Interviewer: The target is a bacterial ABM domain-containing protein with this sequence: MSQPYLQVIAHYHAQPGAQEQVGALLARLAEHTRTEPANLYYEYFQSGSDPCHFVILEKYRDMHGLDEHRQTAHFQAIGIGQIIPLLARREVESHMVTPDS

The starting design is a 69-residue minibinder: SMTVKELFEKLFKEFWEMSKGYLEKVDKGDEEALKEFKEAQKTKEYQELAKKLAETFEEYQELKKKEQQ

Structure prediction before any mutation:
């Protein structure tokens, strides 16, 4: 019986010229995020047609897990403190998923 | 008297409170809010807090690694 999870889809659009730095910071953020007890999956992808566009796929046990993620040391120091200033645009959506049993 | 862990946790709570209102709008794709957030990040108050957070983050991470050994 599969457990429900929260699917998070984030879109990061780096400012022109910042894409390499954003990618490096995302690698560090991903490494730390995967240590969170409620994080089930964290992977990021750079668009082949727009190297400034990154998509991050995340899965958490539920909304509480996402809330905890956003208050972690690594999200504050890396995500908010370093990545967000380099972005032209950022969008995040999430929804609960009930996998097939 | 404060441990590095306690100091870091205090700093990131303050940083989050300062940032969360902006972040909520930015998450929805509000480009004007992102511009405002980036301008807020240039203030002395924000930069000092971000610097202290970054400085304590590295020590905090090293201490966590030692505790897991």
């Amino acid at each position: 019986m599969s457990q429900p999870y929260l699917q998070v889809i984030a879109h990061y659009h780096a400012q022109p010229g910042a894409q390499e730095q954003v990618g490096a910071l995302l690698a560090r953020l991903a490494e730390h995020t995967r240590t969170e007890p409620a994080n089930l999956y964290y992977e990021y992808f750079q668009s082949g047609s727009d190297p400034c566009h990154f998509v991050i796929l995340e899965k958490y046990r539920d909304m509480h897990g996402l809330d905890e993620h956003r208050q972690t040391a690594h999200f504050q120091a890396i995500g908010i403190g370093q990545i967000i200033p380099l972005l032209a645009r950022r969008e995040v959506e999430s929804h609960m998923v009930t996998p097939d049993s | 008297s404060m441990t590095v862990k306690e100091l870091f946790e205090k700093l990131f709570k303050e940083f989050w409170e300062m940032s969360k209102g902006y972040l909520e709008k930015v998450d929805k794709g509000d480009e004007e809010a992102l511009k405002e957030f980036k301008e807020a990040q240039k203030t002395k108050e924000y930069q000092e807090l971000a610097k202290k957070l970054a400085e304590t983050f590295e020590e905090y991470q090293e201490l966590k690694k030692k505790e897991q050994q």

Where do they meet?

Designer: All structures and binding outcomes here come from a prediction model, not from measurement. The binder's three helices cover a mostly helical stretch of the target from R70 to P85, a strand from A88 to V92, and R28 and H32 nearby. Binder F57 nestles among target H32, A73, H74, A77 and I78, while binder D27 forms salt bridges with target R70 and R90.

Interviewer: With the start as the current lead, what do D27H and E31L do?

Designer: They are predicted to diminish binding. Besides its salt bridges, D27 in helix 1 shares a backbone hydrogen bond with target V92, and E31 in helix 2 pairs with target R89. The variant has no reliable placement. Removing acids that face arginines is a plausible cause, though neither substitution is isolated.

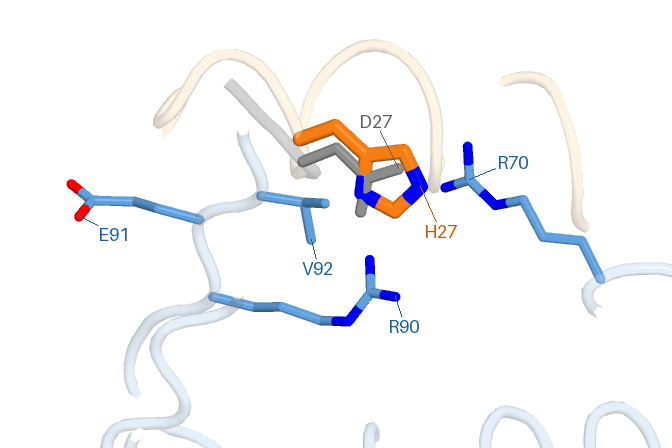
D27H, overlaid on the earlier pose near target R70, R90 and V92, with the old side chain gray, the new one orange and target residues blue. Here and below, any dashes link polar atoms that lie close in one sampled model; only those that persist from model to model count as bonds in the text.

Interviewer: How about W16Y with L23W?

Designer: Predicted binding is about the same. In helix 1, Y16 keeps target Q71 and Q76 but loses R70, while W23 keeps target F75 and adds R70 and I80. Binder F15 and Y46 also gain contacts, and L53 loses one. These shifts may offset each other, and the start remains the current lead.

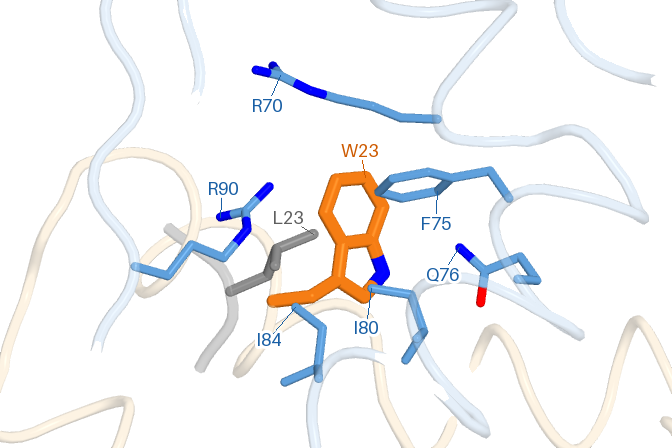
L23W beside target R70, F75 and I80.

Interviewer: And F12S with D27Q?

Designer: The predicted effect is negative. F12 in helix 1 lies against target Q71, A73 and Q76, and serine offers much less surface. Glutamine at 27 lacks the charge for salt bridges. Either could matter, but the model cannot place this design with confidence.

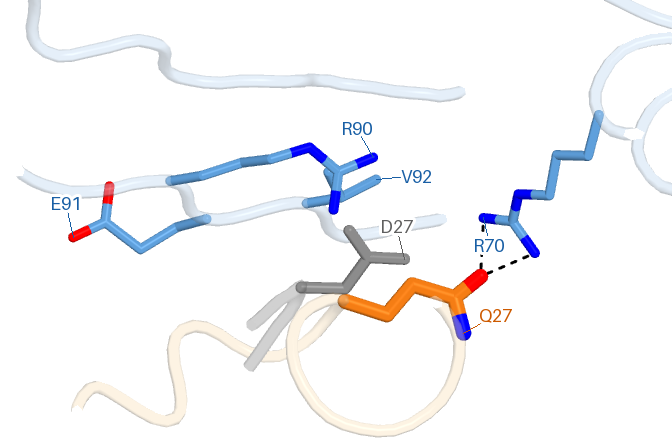
D27Q near target R70, R90 and V92.

Interviewer: What comes of L23I and E58H?

Designer: A predicted loss. L23 rests on target F75, and E58 in helix 3 forms a salt bridge with target R28. The new contacts are uncertain, but branching near the backbone may spoil the fit at 23, and a mostly neutral histidine would replace the acid poorly.

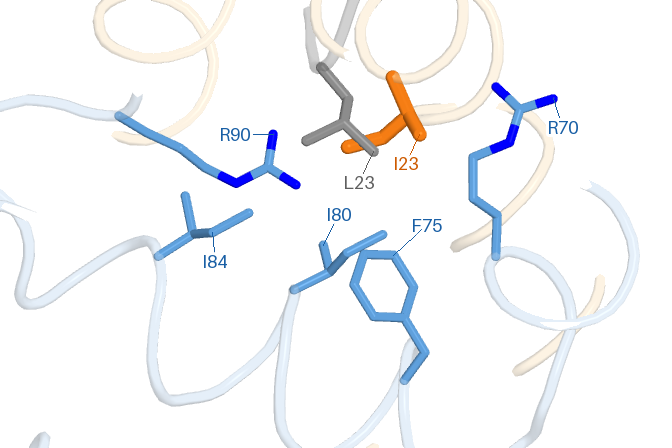
L23I near target F75, I80 and I84.

Interviewer: What does W16F do alone?

Designer: It leaves predicted binding essentially unchanged. Like tyrosine, phenylalanine retains target Q71 and Q76 and gives up R70, suggesting that tryptophan's extra reach is dispensable.

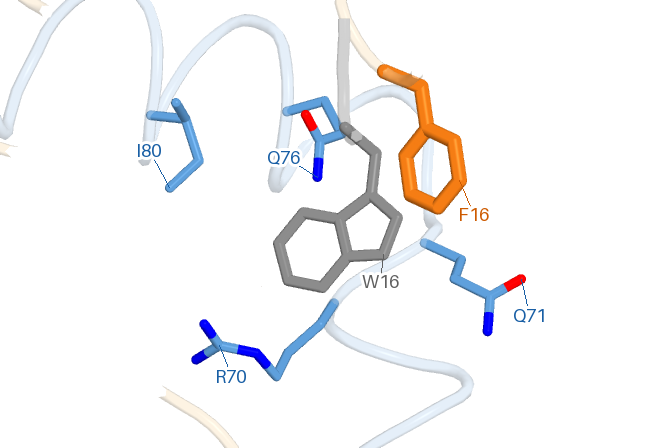
W16F with target R70, Q71 and Q76.

Interviewer: Take L23K with Y60P.

Designer: That pair is predicted to diminish binding. Originally L23 touches target F75 and Y60 touches target A73, whereas the variant has no dependable pose. Lysine brings positive charge near the target's arginines, and proline may disrupt helix 3. This design cannot separate those explanations.

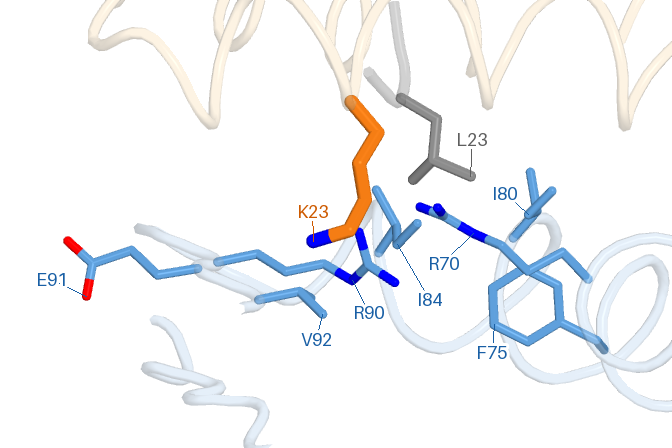
L23K, overlaid on the earlier pose near target R70, F75 and R90.

Interviewer: What about V26L and D27M?

Designer: The predicted effect is negative. V26 leans on target R90, beside D27's salt bridges, and the replacements cannot be positioned reliably. Every design that replaces D27 fares worse, which points to its charge, although each carries a second substitution.

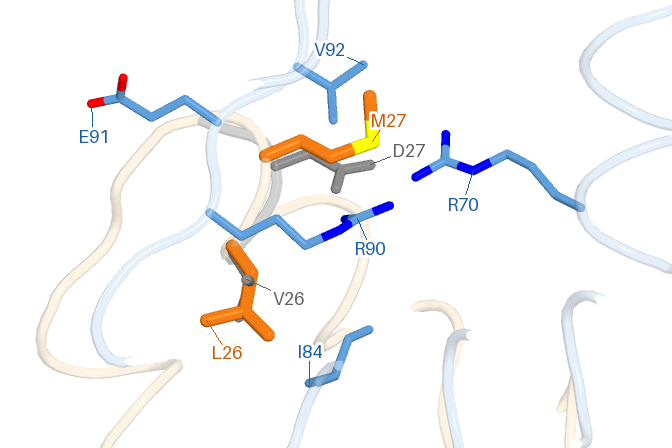
V26L and D27M, overlaid on the earlier pose near target R70, R90 and V92.

Interviewer: How does F15V fare?

Designer: The predicted effect is neutral. F15 in helix 1 reaches target Q76 and I80, and valine reaches only Q76. A new backbone hydrogen bond between binder G29 and target R90 may compensate. The start is still the current lead.

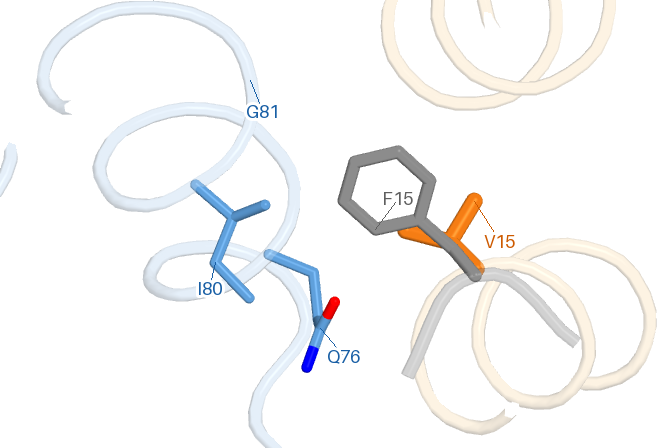
F15V beside target Q76, I80 and G81.

Interviewer: And F8L?

Designer: It is predicted to boost binding greatly, and this design becomes the current lead. Both side chains touch target A73 from helix 1, and binder F15 now also meets target G81. Perhaps the smaller leucine lets the helix settle better, but the contacts hardly explain so large an effect.

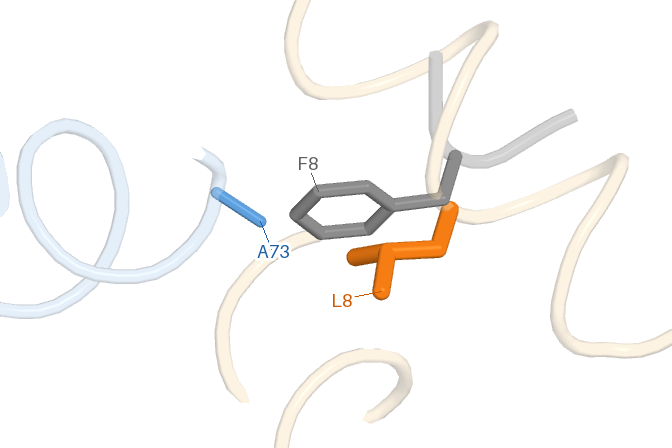
F8L next to target A73.

Interviewer: With L8 in place, what do F12T and L34M do?

Designer: They bring a large predicted gain, and both join the current lead. T12 touches target A73 and Q76, as F12 does in the preceding design. In helix 2, M34 keeps leucine's contact with target R89 and adds A88. Binder D27 picks up packing against target V92, and binder G29 gains a backbone hydrogen bond to target R90, while binder Q41 loses its bond to the backbone of target I80. Flexible methionine may help seat the binder along the strand, but neither substitution can take sole credit.

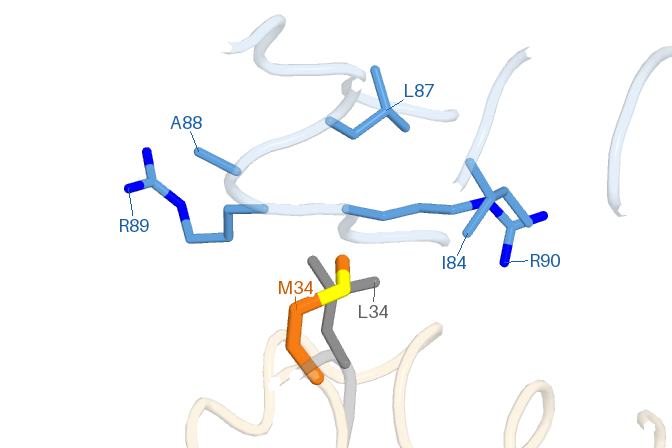
L34M near target A88, R89 and R90.

Interviewer: What happens with T12V and K38V?

Designer: Predicted binding holds level, so neither is kept. V12 retains target A73 but loses Q76. In helix 2, K38 hydrogen-bonds to the backbone of target L87, whereas valine rests against target P85. Nonpolar packing may make up for the lost bond.

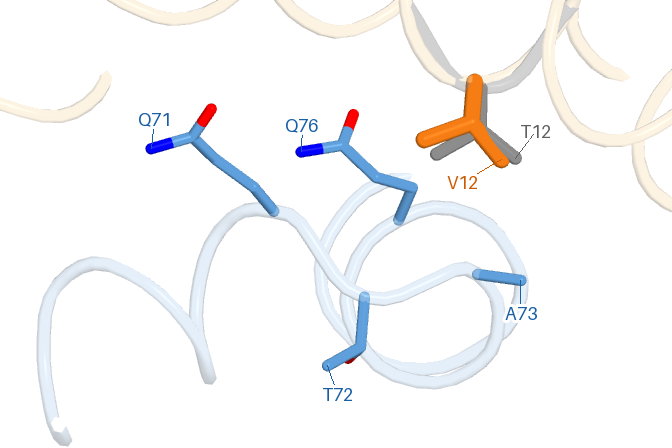
T12V near target A73 and Q76.

Interviewer: And T12V paired with Q41I?

Designer: There is no appreciable predicted change. V12 again loses target Q76, and I41 in helix 2 touches target P85 just as glutamine does. Binder M34 and F37 add contacts with target L87 and P85, respectively, without evident benefit.

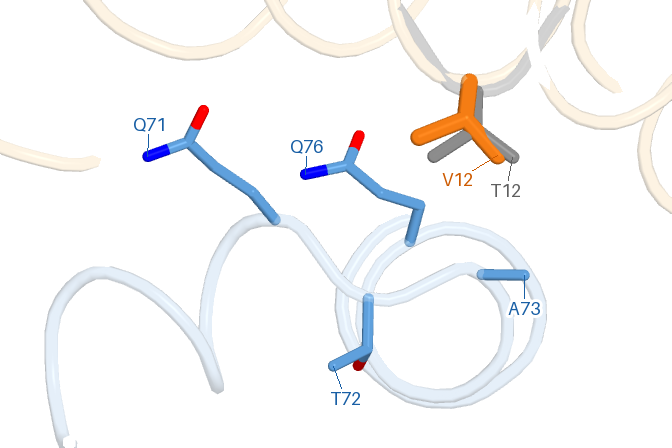
T12V with target Q71, T72, A73 and Q76.

Interviewer: How do W16T and K38H compare with the current lead?

Designer: They are predicted to bind about equally. W16 spans target R70, Q71, Q76 and I80, while threonine touches and hydrogen-bonds to Q76 alone. H38 preserves the bond to target L87 and adds packing on I84 and P85. Either bulk at 16 is unnecessary or histidine offsets its removal.

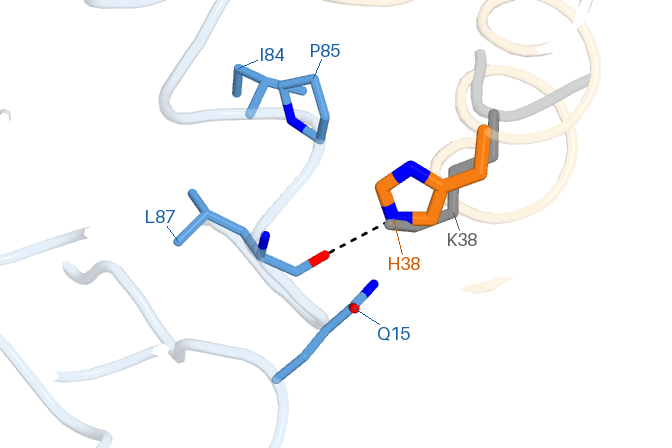
K38H beside target I84, P85 and L87.

Interviewer: What is the effect of L23E?

Designer: The prediction is largely unmoved. Leucine's contact with target F75 gives way to a hydrogen bond with Q76 and packing against I80. Binder S19 also bonds to target Q76, while it and W16 lose target I80. Position 23 apparently need not be hydrophobic, and the nearby arginines may help accommodate an acid.

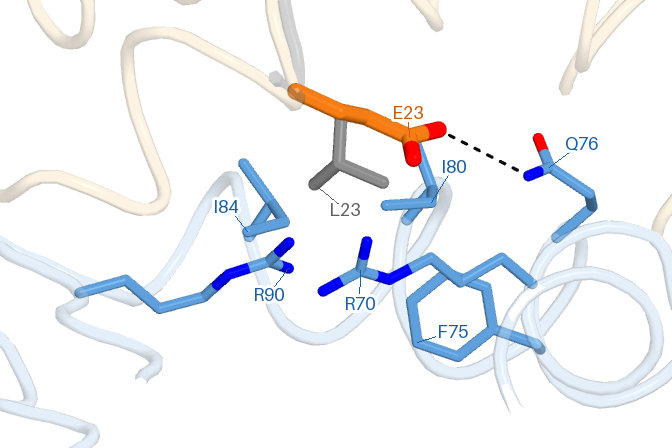
L23E among target F75, Q76 and I80.

Interviewer: Consider S19M with Y22F.

Designer: The predicted effect is neutral. In helix 1, methionine meets target I80 as serine does, and neither ring at 22 makes a lasting target contact. Binder F37 adds target P85, but the extra hydrophobicity seems to offer little.

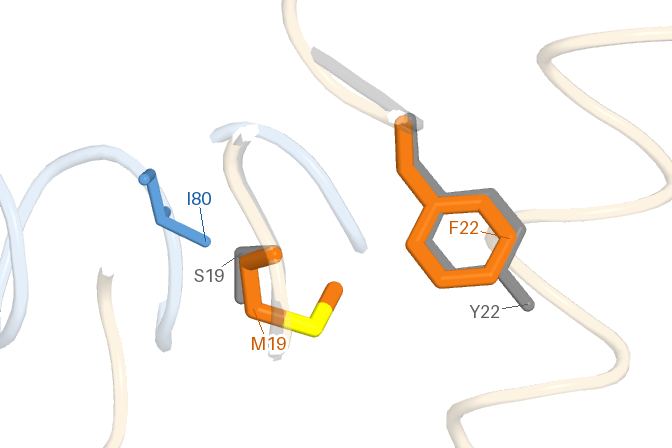
S19M and Y22F with target I80.

Interviewer: And Q61T?

Designer: Predicted binding stays much the same. Q61 in helix 3 lies against target H32, which the shorter threonine only grazes, and binder Q41 loses target P85. Those contacts appear to contribute little, and the current lead stands.

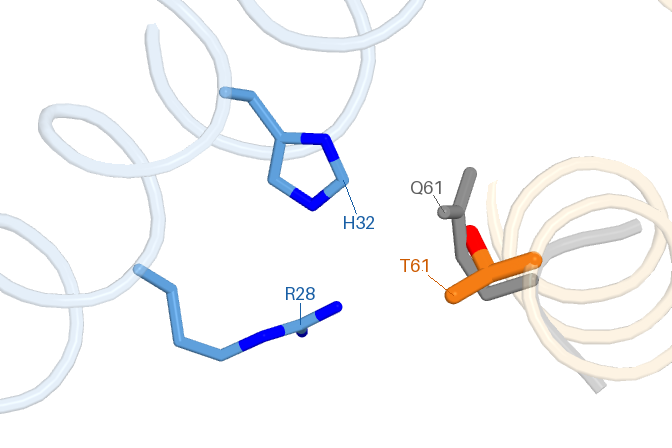
Q61T near target R28 and H32.

Interviewer: Which design is best overall?

Designer: The one carrying F8L, F12T and L34M, with a large predicted gain over the start and a confidently modelled interface. Its sequence is: SMTVKELLEKLTKEFWEMSKGYLEKVDKGDEEAMKEFKEAQKTKEYQELAKKLAETFEEYQELKKKEQQ

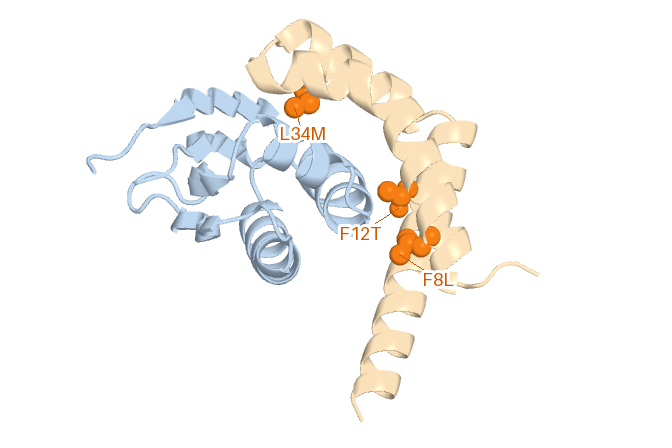
The whole final complex, with the target pale blue, the binder pale orange and the side chains changed by F8L, F12T and L34M as orange spheres.

Interviewer: What does this target want from a binder?

Designer: The predictions favor an acid at binder 27 for target R70 and R90, with backbone hydrogen bonds from binder 27 and 29 to the target strand. Beside target A73 they prefer leucine to phenylalanine at binder 8, and they favor threonine at 12 together with methionine at 34, the latter against target A88 and R89.

Binder F37, L53 and F57 supply hydrophobic packing on the target's helical surface, though no substitution tests them, and binder E58 pairs with target R28. Binder positions 15, 16, 19, 22, 38, 41 and 61 tolerate the replacements tried, and 23 accepts tryptophan or glutamate.

The predictions argue against removing the charge at 27, combining isoleucine at 23 with loss of the acid at 58, or combining lysine at 23 with proline in helix 3. Each of those warnings rests on paired substitutions, so the individual causes remain inferences.